The target was the HTH gntR-type domain-containing protein from Sphingomonas.

Target sequence: MQEKWGIERGGRGDPYERAYRGLRRDLVTGAVLPGDQIVVIEAAKRLGISPTPVREALAHLAGERLIEDRRRHGYFVPLPSWFDLVELYDLCELHLVAALREAGRSGASAPVGATEVEATSVQMDPLGEKFAAVMCLSRNTRLVLAGCSFIDCLAAARRFQVGIYGEDEALATLSALLSAGDWRQAVAVLCRILRRCRGHAEPVARAMAAAHRARNRADIV

Starting minibinder: SVKEYIKEMKKKMDAAKSKEELFKLLAKLALGFADLEETGDIDGEEAKAFVKLLVEFIKKLQQ

A model of the two together, with the target as the first chain:
Amino acid sequence: MQEKWGIERGGRGDPYERAYRGLRRDLVTGAVLPGDQIVVIEAAKRLGISPTPVREALAHLAGERLIEDRRRHGYFVPLPSWFDLVELYDLCELHLVAALREAGRSGASAPVGATEVEATSVQMDPLGEKFAAVMCLSRNTRLVLAGCSFIDCLAAARRFQVGIYGEDEALATLSALLSAGDWRQAVAVLCRILRRCRGHAEPVARAMAAAHRARNRADIV
Amino acid sequence: SVKEYIKEMKKKMDAAKSKEELFKLLAKLALGFADLEETGDIDGEEAKAFVKLLVEFIKKLQQ
Repeated sequence: MQEKWGIERGGRGDPYERAYRGLRRDLVTGAVLPGDQIVVIEAAKRLGISPTPVREALAHLAGERLIEDRRRHGYFVPLPSWFDLVELYDLCELHLVAALREAGRSGASAPVGATEVEATSVQMDPLGEKFAAVMCLSRNTRLVLAGCSFIDCLAAARRFQVGIYGEDEALATLSALLSAGDWRQAVAVLCRILRRCRGHAEPVARAMAAAHRARNRADIV
Repeated sequence: SVKEYIKEMKKKMDAAKSKEELFKLLAKLALGFADLEETGDIDGEEAKAFVKLLVEFIKKLQQ
């Protein structure tokens, strides 16, 4: 009966889809760290999946720029510079604000497309989960997928920021505004949260780079 | 002092009850190391001890 519907290839049992989701979860949960090499055999063992679908999923993630493909050297978790983080936060904000403005124009109280985002979303930090929920307000599937990609690119940076500075108290305010459907005020609070993220980008980038350098120094010594 | 800071962070690592708690400590330790490297307020032996501790955190986090 699997053959009858044809979509089981992309379903829950598909080893490629399981590899893609598992690798993406590793990135956003911090199971791998910025600058780490992702070795196909080791990832396959960790995920309980054979190497071929893992290799294919890594190539897909590299095409999305969630992973770096360093030709002849393998796949690596990105290690964004301070400037990379600022640019990524700008793009992340652009997509998030677009979703909120769409919700304000439509007067929607329930997001359209939320099911698709939930199917592609992985568990991540509370702010990242809230950002993904905001993207779900949009009916533009392309916008949602792009916004979630930037959210995931920034997951490691958000985890370092929270570790150093704590959770942003404005997250609770944003949550309340979203629940109330106050989209205009949600834009204002969202922009304030992202301004704080950009303001922390330099020390966060330095911390990520220092953790990576420490591993390299230990390997040499 | 750097030696006392390293000692306290190692105690916190050994006492940590979750990977989230470990990551929080790792992030603070990494920023502290970056700051000390930049100011030069760390000698070669202190730097080695700091690096060793950072690597211990990373290994524990990734097991």

All structures and binding changes here were computed, and none was measured in the lab.

## Mutant 1

Basically, K24F+A27G+F33L+E37D pushed predicted binding sharply downward. In the parent's helix 2, K24 and A27 lay against target G163, A27 also met F160, F33 grazed the target, and E37 formed salt bridges with target R213 and R217. The mutant could not be placed reliably. Glycine may have loosened the helix, and aspartate may have fallen short of the arginines.

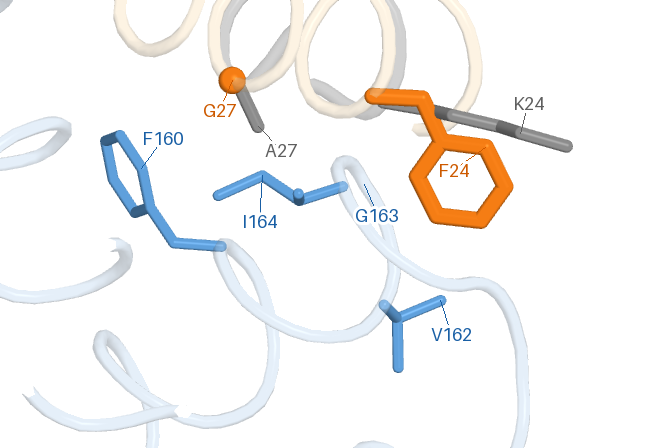
A27G and K24F near target F160, G163 and I164, with old side chains gray, new ones orange and target residues blue. Each close-up shows one of several predicted models, with close polar atoms joined by dashes; the description keeps to bonds found in a majority of the models.

## Mutant 2

K3L+A27P+F33Y+I58R rendered the binder far less potent in the prediction. Position 3, in helix 1, stayed off the interface. Y33 hydrogen-bonded to target R217, and R58 in helix 3 traded packing on target L33 and R215 for a salt bridge with D219. P27 still touched the target, but the binder shifted and its F23 lost target R159 and F160. Proline plausibly distorted helix 2.

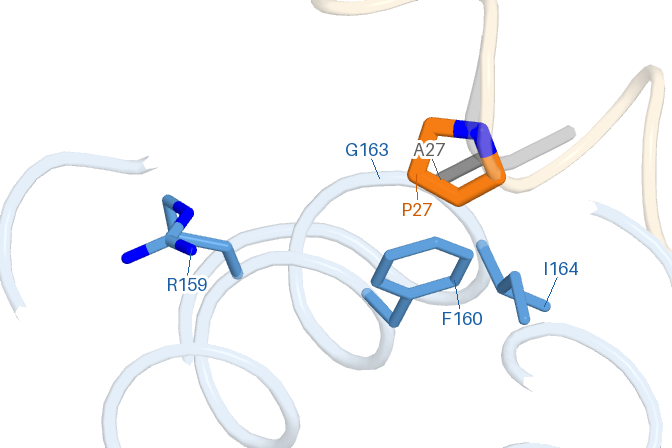
A27P beside target R159, F160, G163 and I164.

## Mutant 3

Relative to the parent, F23L+L31V seemed to strongly disfavor modelled complex formation. On helix 2, F23 had covered target L33, R159 and F160, while L31 reached I164, P203 and A207. No trustworthy pose emerged, perhaps because the smaller side chains left these largely hydrophobic patches underfilled.

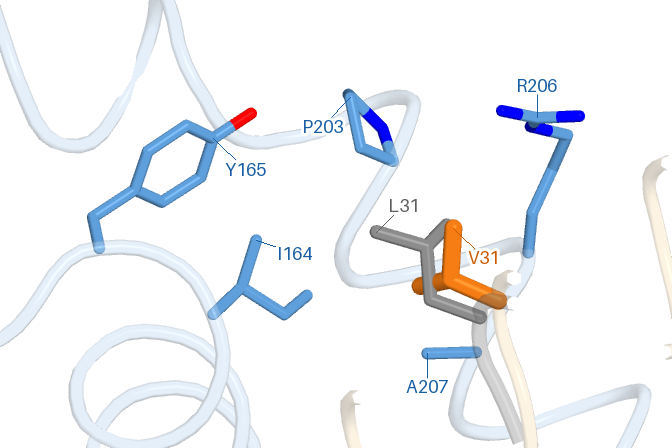
L31V among target I164, Y165, P203, R206 and A207.

## Mutant 4

L26E+E38N drove computed binding steeply down. In helix 2, L26 had only brushed target L33, while E38 paired with target R206. The new pose was uncertain, but putting a charge beside a hydrophobic patch and removing one from a salt bridge could both have cost something.

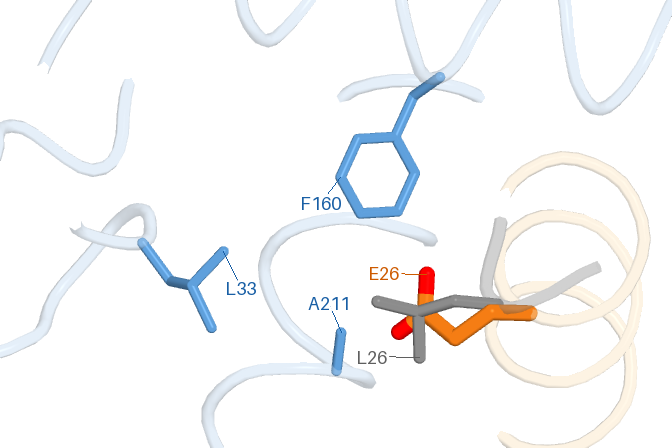
L26E near target L33, F160 and A211.

## Mutant 5

D35E+E37L made for a much weaker predicted binder. The longer E35 barely met target R206, which had been D35's salt bridge partner, and L37 kept no steady contact where E37 had held target R213 and R217. This arginine-rich edge apparently wanted well-placed polar partners on helix 2.

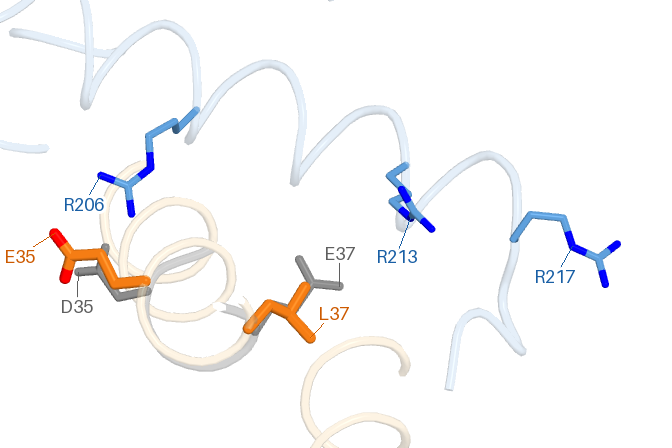
E37L and D35E facing target R206, R213 and R217.

## Mutant 6

Compared with the parent, F23I+L61Q was predicted to disfavor the complex. I23 kept target R159 but lost L33 and F160, suggesting that isoleucine could not span what the ring had. In helix 3, Q61 gained a hydrogen bond to the backbone of target G30, while neighboring Q62 lost its bond to target D36.

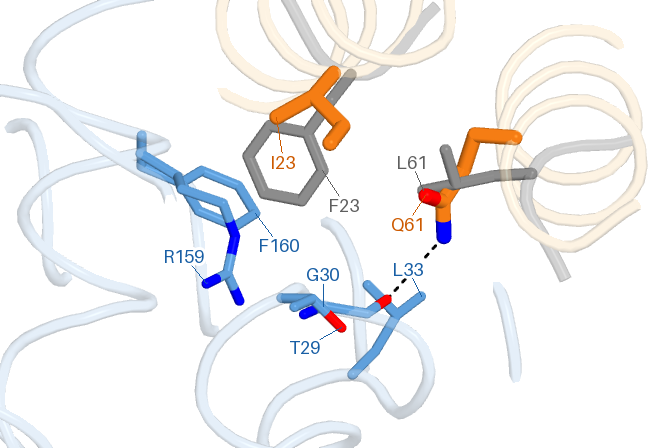
F23I and L61Q near target G30, L33, R159 and F160.

## Mutant 7

Basically, K28Q+D35N+E38D+I42L pushed predicted binding upward, and this mutant became the parent. In helix 2, K28 had merely rested on target G163, whereas Q28 hydrogen-bonded to its backbone. N35 replaced a salt bridge to target R206 with a hydrogen bond, and D38 preserved the charge pairing there. Loop residue 42 stayed off the target. The new backbone bond may have helped, though no mutation was tested alone.

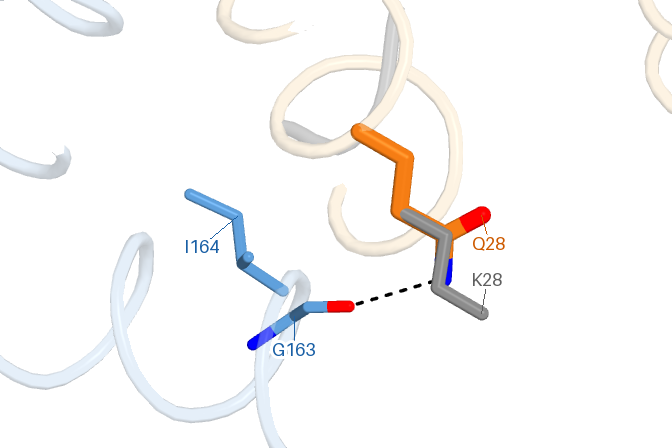
K28Q beside target G163 and I164.

## Mutant 8

N35P+E37P+L54Q+V55K left the binder far less potent by prediction, with no dependable pose. The prolines removed helix 2's partners for target R206, R213 and R217 and probably disrupted the helix. In helix 3, polar side chains replaced L54, which had sat on target A214, and V55, which had skimmed that same stretch.

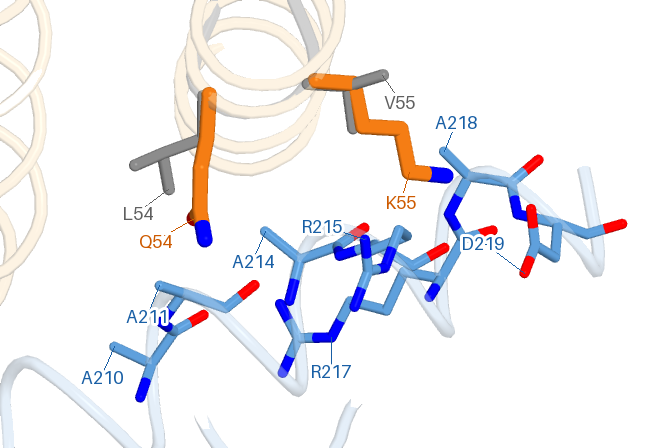
L54Q and V55K, laid onto the parent's pose, near target A214, R215, R217 and A218.

## Mutant 9

Relative to the parent, A27L+A30M+L31V+A34S seemed to work heavily against the modelled complex. The parent's helix 2 alanines lay close to the target: A27 on F160, G163 and I164, A30 on A207 and A211, and A34 on R206. The mutant's placement was unresolved. Enlarging them likely held the helix away, while valine shortened position 31's reach.

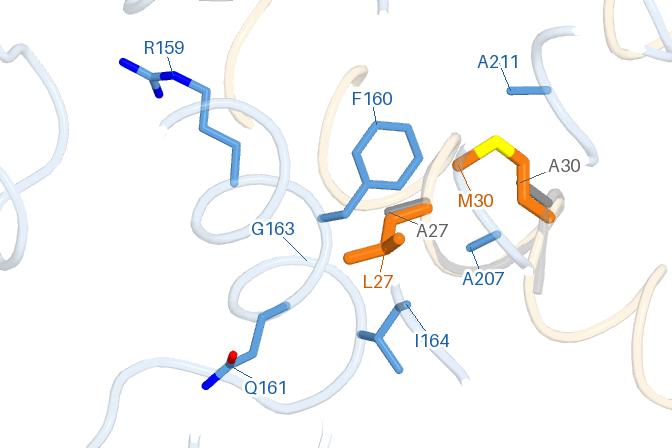
A30M and A27L, laid onto the parent's pose, near target F160, G163, A207 and A211.

## Mutant 10

A30F+L31M+D38E+V51T sent predicted binding far lower. D38E restored the original acid, L31M stayed hydrophobic, and V51T put a hydroxyl where helix 3 had met target A214 and R217. Without a credible pose the cause stayed open, but a ring in A30's tight spot against target A207 and A211 was my main suspect.

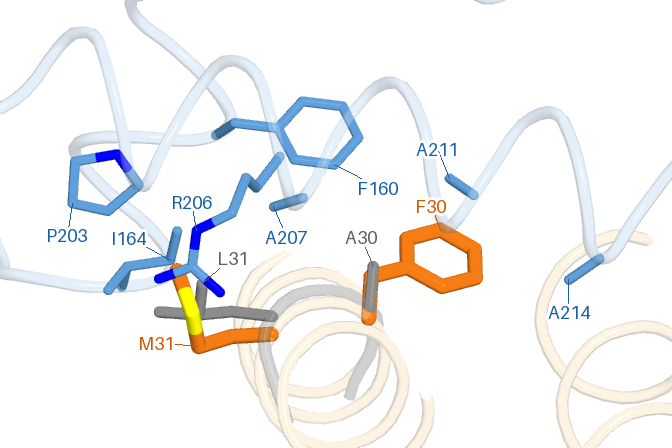
A30F and L31M near target I164, P203, A207 and A211.

## Mutant 11

A27P+F33Y+D41A+I58R rendered the binder much less potent computationally. Y33 packed on target A214, R58 again left target L33 for D219, and loop position 41 made no steady contact. P27 kept its neighbors, yet binder F23, K24 and E37 lost target F160, G163 and R217, respectively. As in mutant 2, helix 2 seemed badly seated.

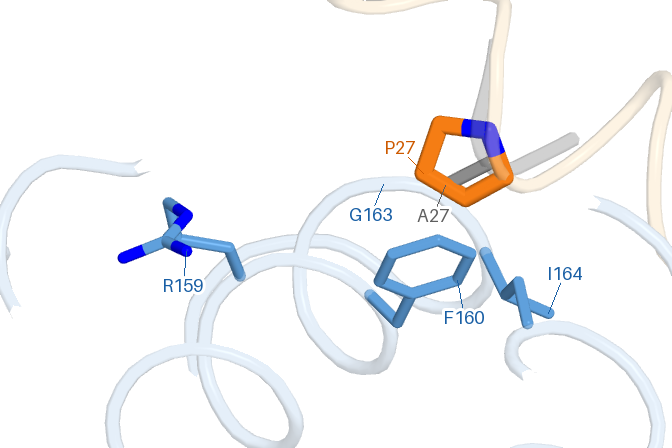
A27P against target R159, F160, G163 and I164.

## Mutant 12

Against the parent, F23Y+A34V+E37R+D38K appeared to greatly disfavor the predicted complex, and no clear pose formed. Y23 kept a ring, but V34 added bulk where alanine had nestled against target R206. Turning both acids positive probably replaced attraction to target R206, R213 and R217 with repulsion.

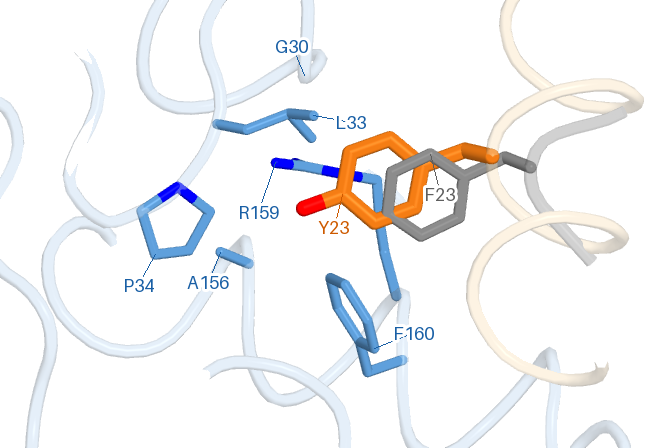
F23Y near target G30, L33, R159 and F160.

## Mutant 13

Basically, E37V+D38L pushed computed binding a long way down. The binder lost the acids that had paired with target R206, R213 and R217, and it could not be docked with any certainty. Since nothing else changed, this pointed to the acidic pair itself, whose charge hydrophobic side chains could not supply.

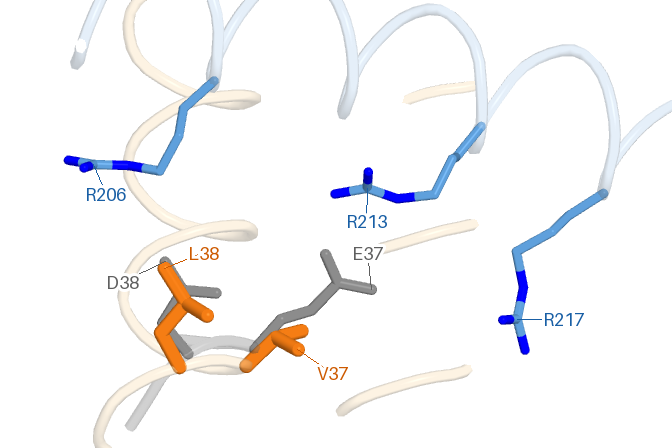
E37V and D38L opposite target R206, R213 and R217.

## Mutant 14

A47D+L61I rendered the binder more potent in the prediction, and both mutations were carried forward. In helix 3, A47 had made no steady contact, but D47 formed a salt bridge with target R217. I61 just grazed target G30, and binder Q62 gained a hydrogen bond to the backbone of target A31, while binder A30 lost target A211. The added acid was a plausible, though unisolated, source of the gain.

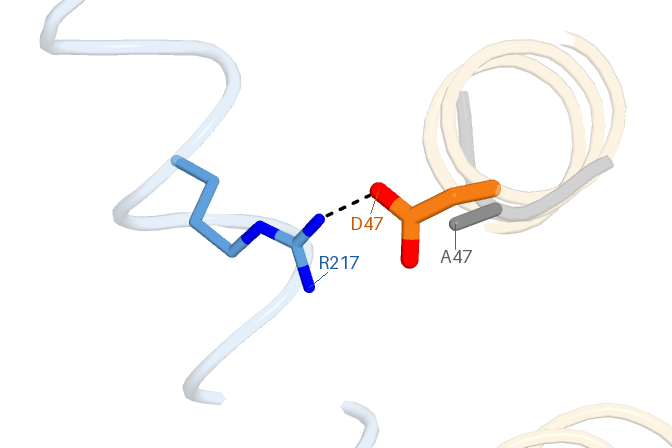
A47D beside target R217.

## Mutant 15

Relative to the parent, F23Y+L31Y+L54M+V55I seemed to leave modelled complex formation about unchanged, so the parent stayed. Y23 kept the phenylalanine's contacts and added target G30, and Y31 still packed on target I164 and P203. M54 stayed on target A214, while I55 moved from A218 to A214 and I220. These sites apparently had room for other sizeable side chains, making Y23 an unlikely sole cause of mutant 12's drop.

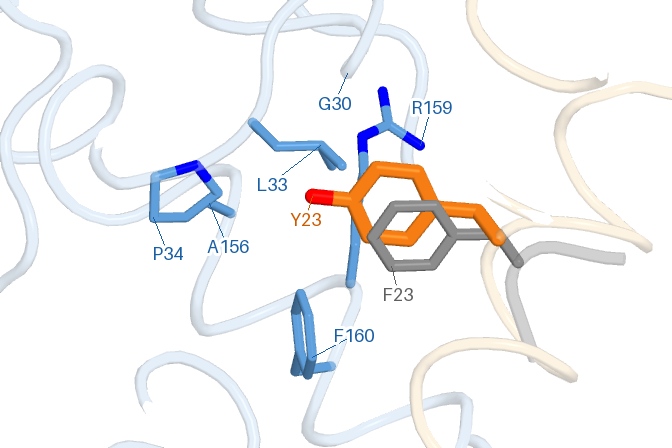
F23Y among target G30, L33, P34, R159 and F160.

## Mutant 16

A27M+V55F pulled predicted binding down sharply, leaving no convincing pose. A27 had fitted against target F160 and G163, and V55 against target A218. Methionine probably crowded that close approach by helix 2, though the new ring on helix 3 could also have clashed.

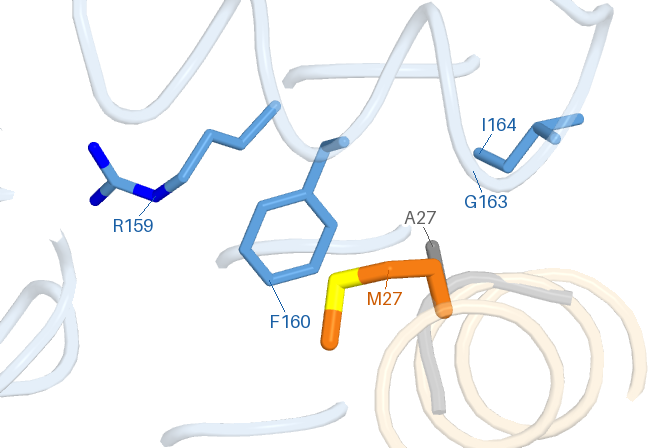
A27M next to target R159, F160, G163 and I164.

## Mutant 17

I6V+I58R made the binder less potent as modelled. Position 6, in helix 1, remained away from the target. R58 kept isoleucine's packing on target L33 and R215 and gained a salt bridge with D36, but brought its positive charge close to R215. Binder Q62 also lost its hydrogen bonds to target A31 and R215. Those costs may have outweighed the new pairing.

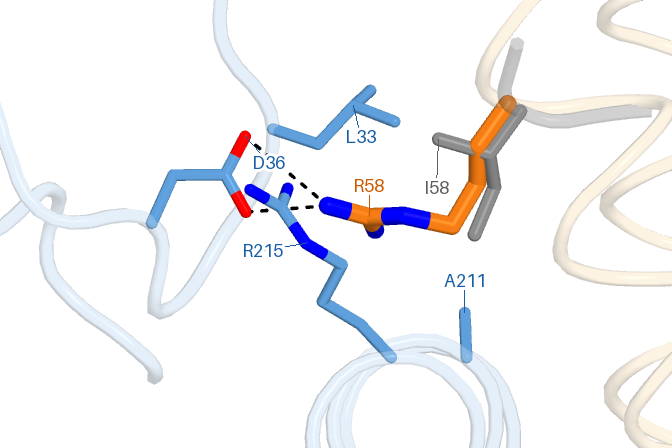
I58R among target L33, D36, A211 and R215.

## What the target wanted

The best design was mutant 14, carrying K28Q+D35N+E38D+I42L+A47D+L61I. It had a confidently modelled interface and was predicted to bind far better than the start.

Final sequence: SVKEYIKEMKKKMDAAKSKEELFKLLAQLALGFANLEDTGDLDGEEDKAFVKLLVEFIKKIQQ

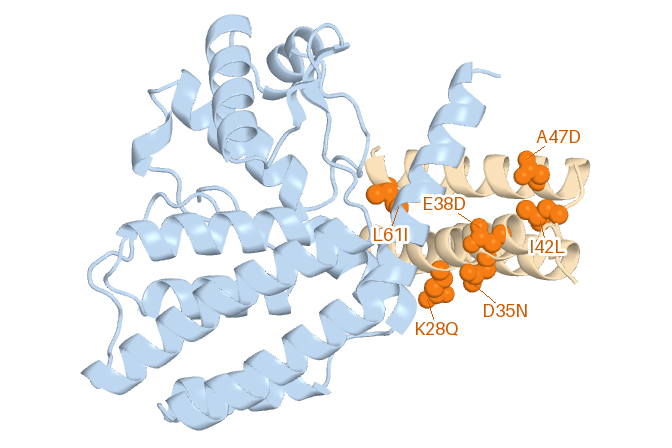
The whole final complex, with the target pale blue, the binder pale orange and side chains that differ from the start as orange spheres.

The predictions favored an intact helix 2 lying close to the target, with alanine at binder positions 27, 30 and 34. Around these, they favored an aromatic ring at 23 over target L33, R159 and F160, and leucine or tyrosine at 31 against target I164 and P203. Helix 3 contributed hydrophobic side chains at 51, 54, 55 and 58, along target A214, R215, A218 and L33.

At the polar edge, the favored designs set E37, D38 and D47 against target R206, R213 and R217, while neutral asparagine sufficed at 35. Binder Q28 hydrogen-bonded to the backbone of target G163, and Q62 to target A31, D36 and R215.

The predictions argued against proline in helix 2, bulk at its close-packed alanines, smaller side chains at 23 or 31, hydrophobic or positive replacements for the acids, and arginine at 58. Because every mutant combined mutations, these preferences were inferred from patterns across mutants.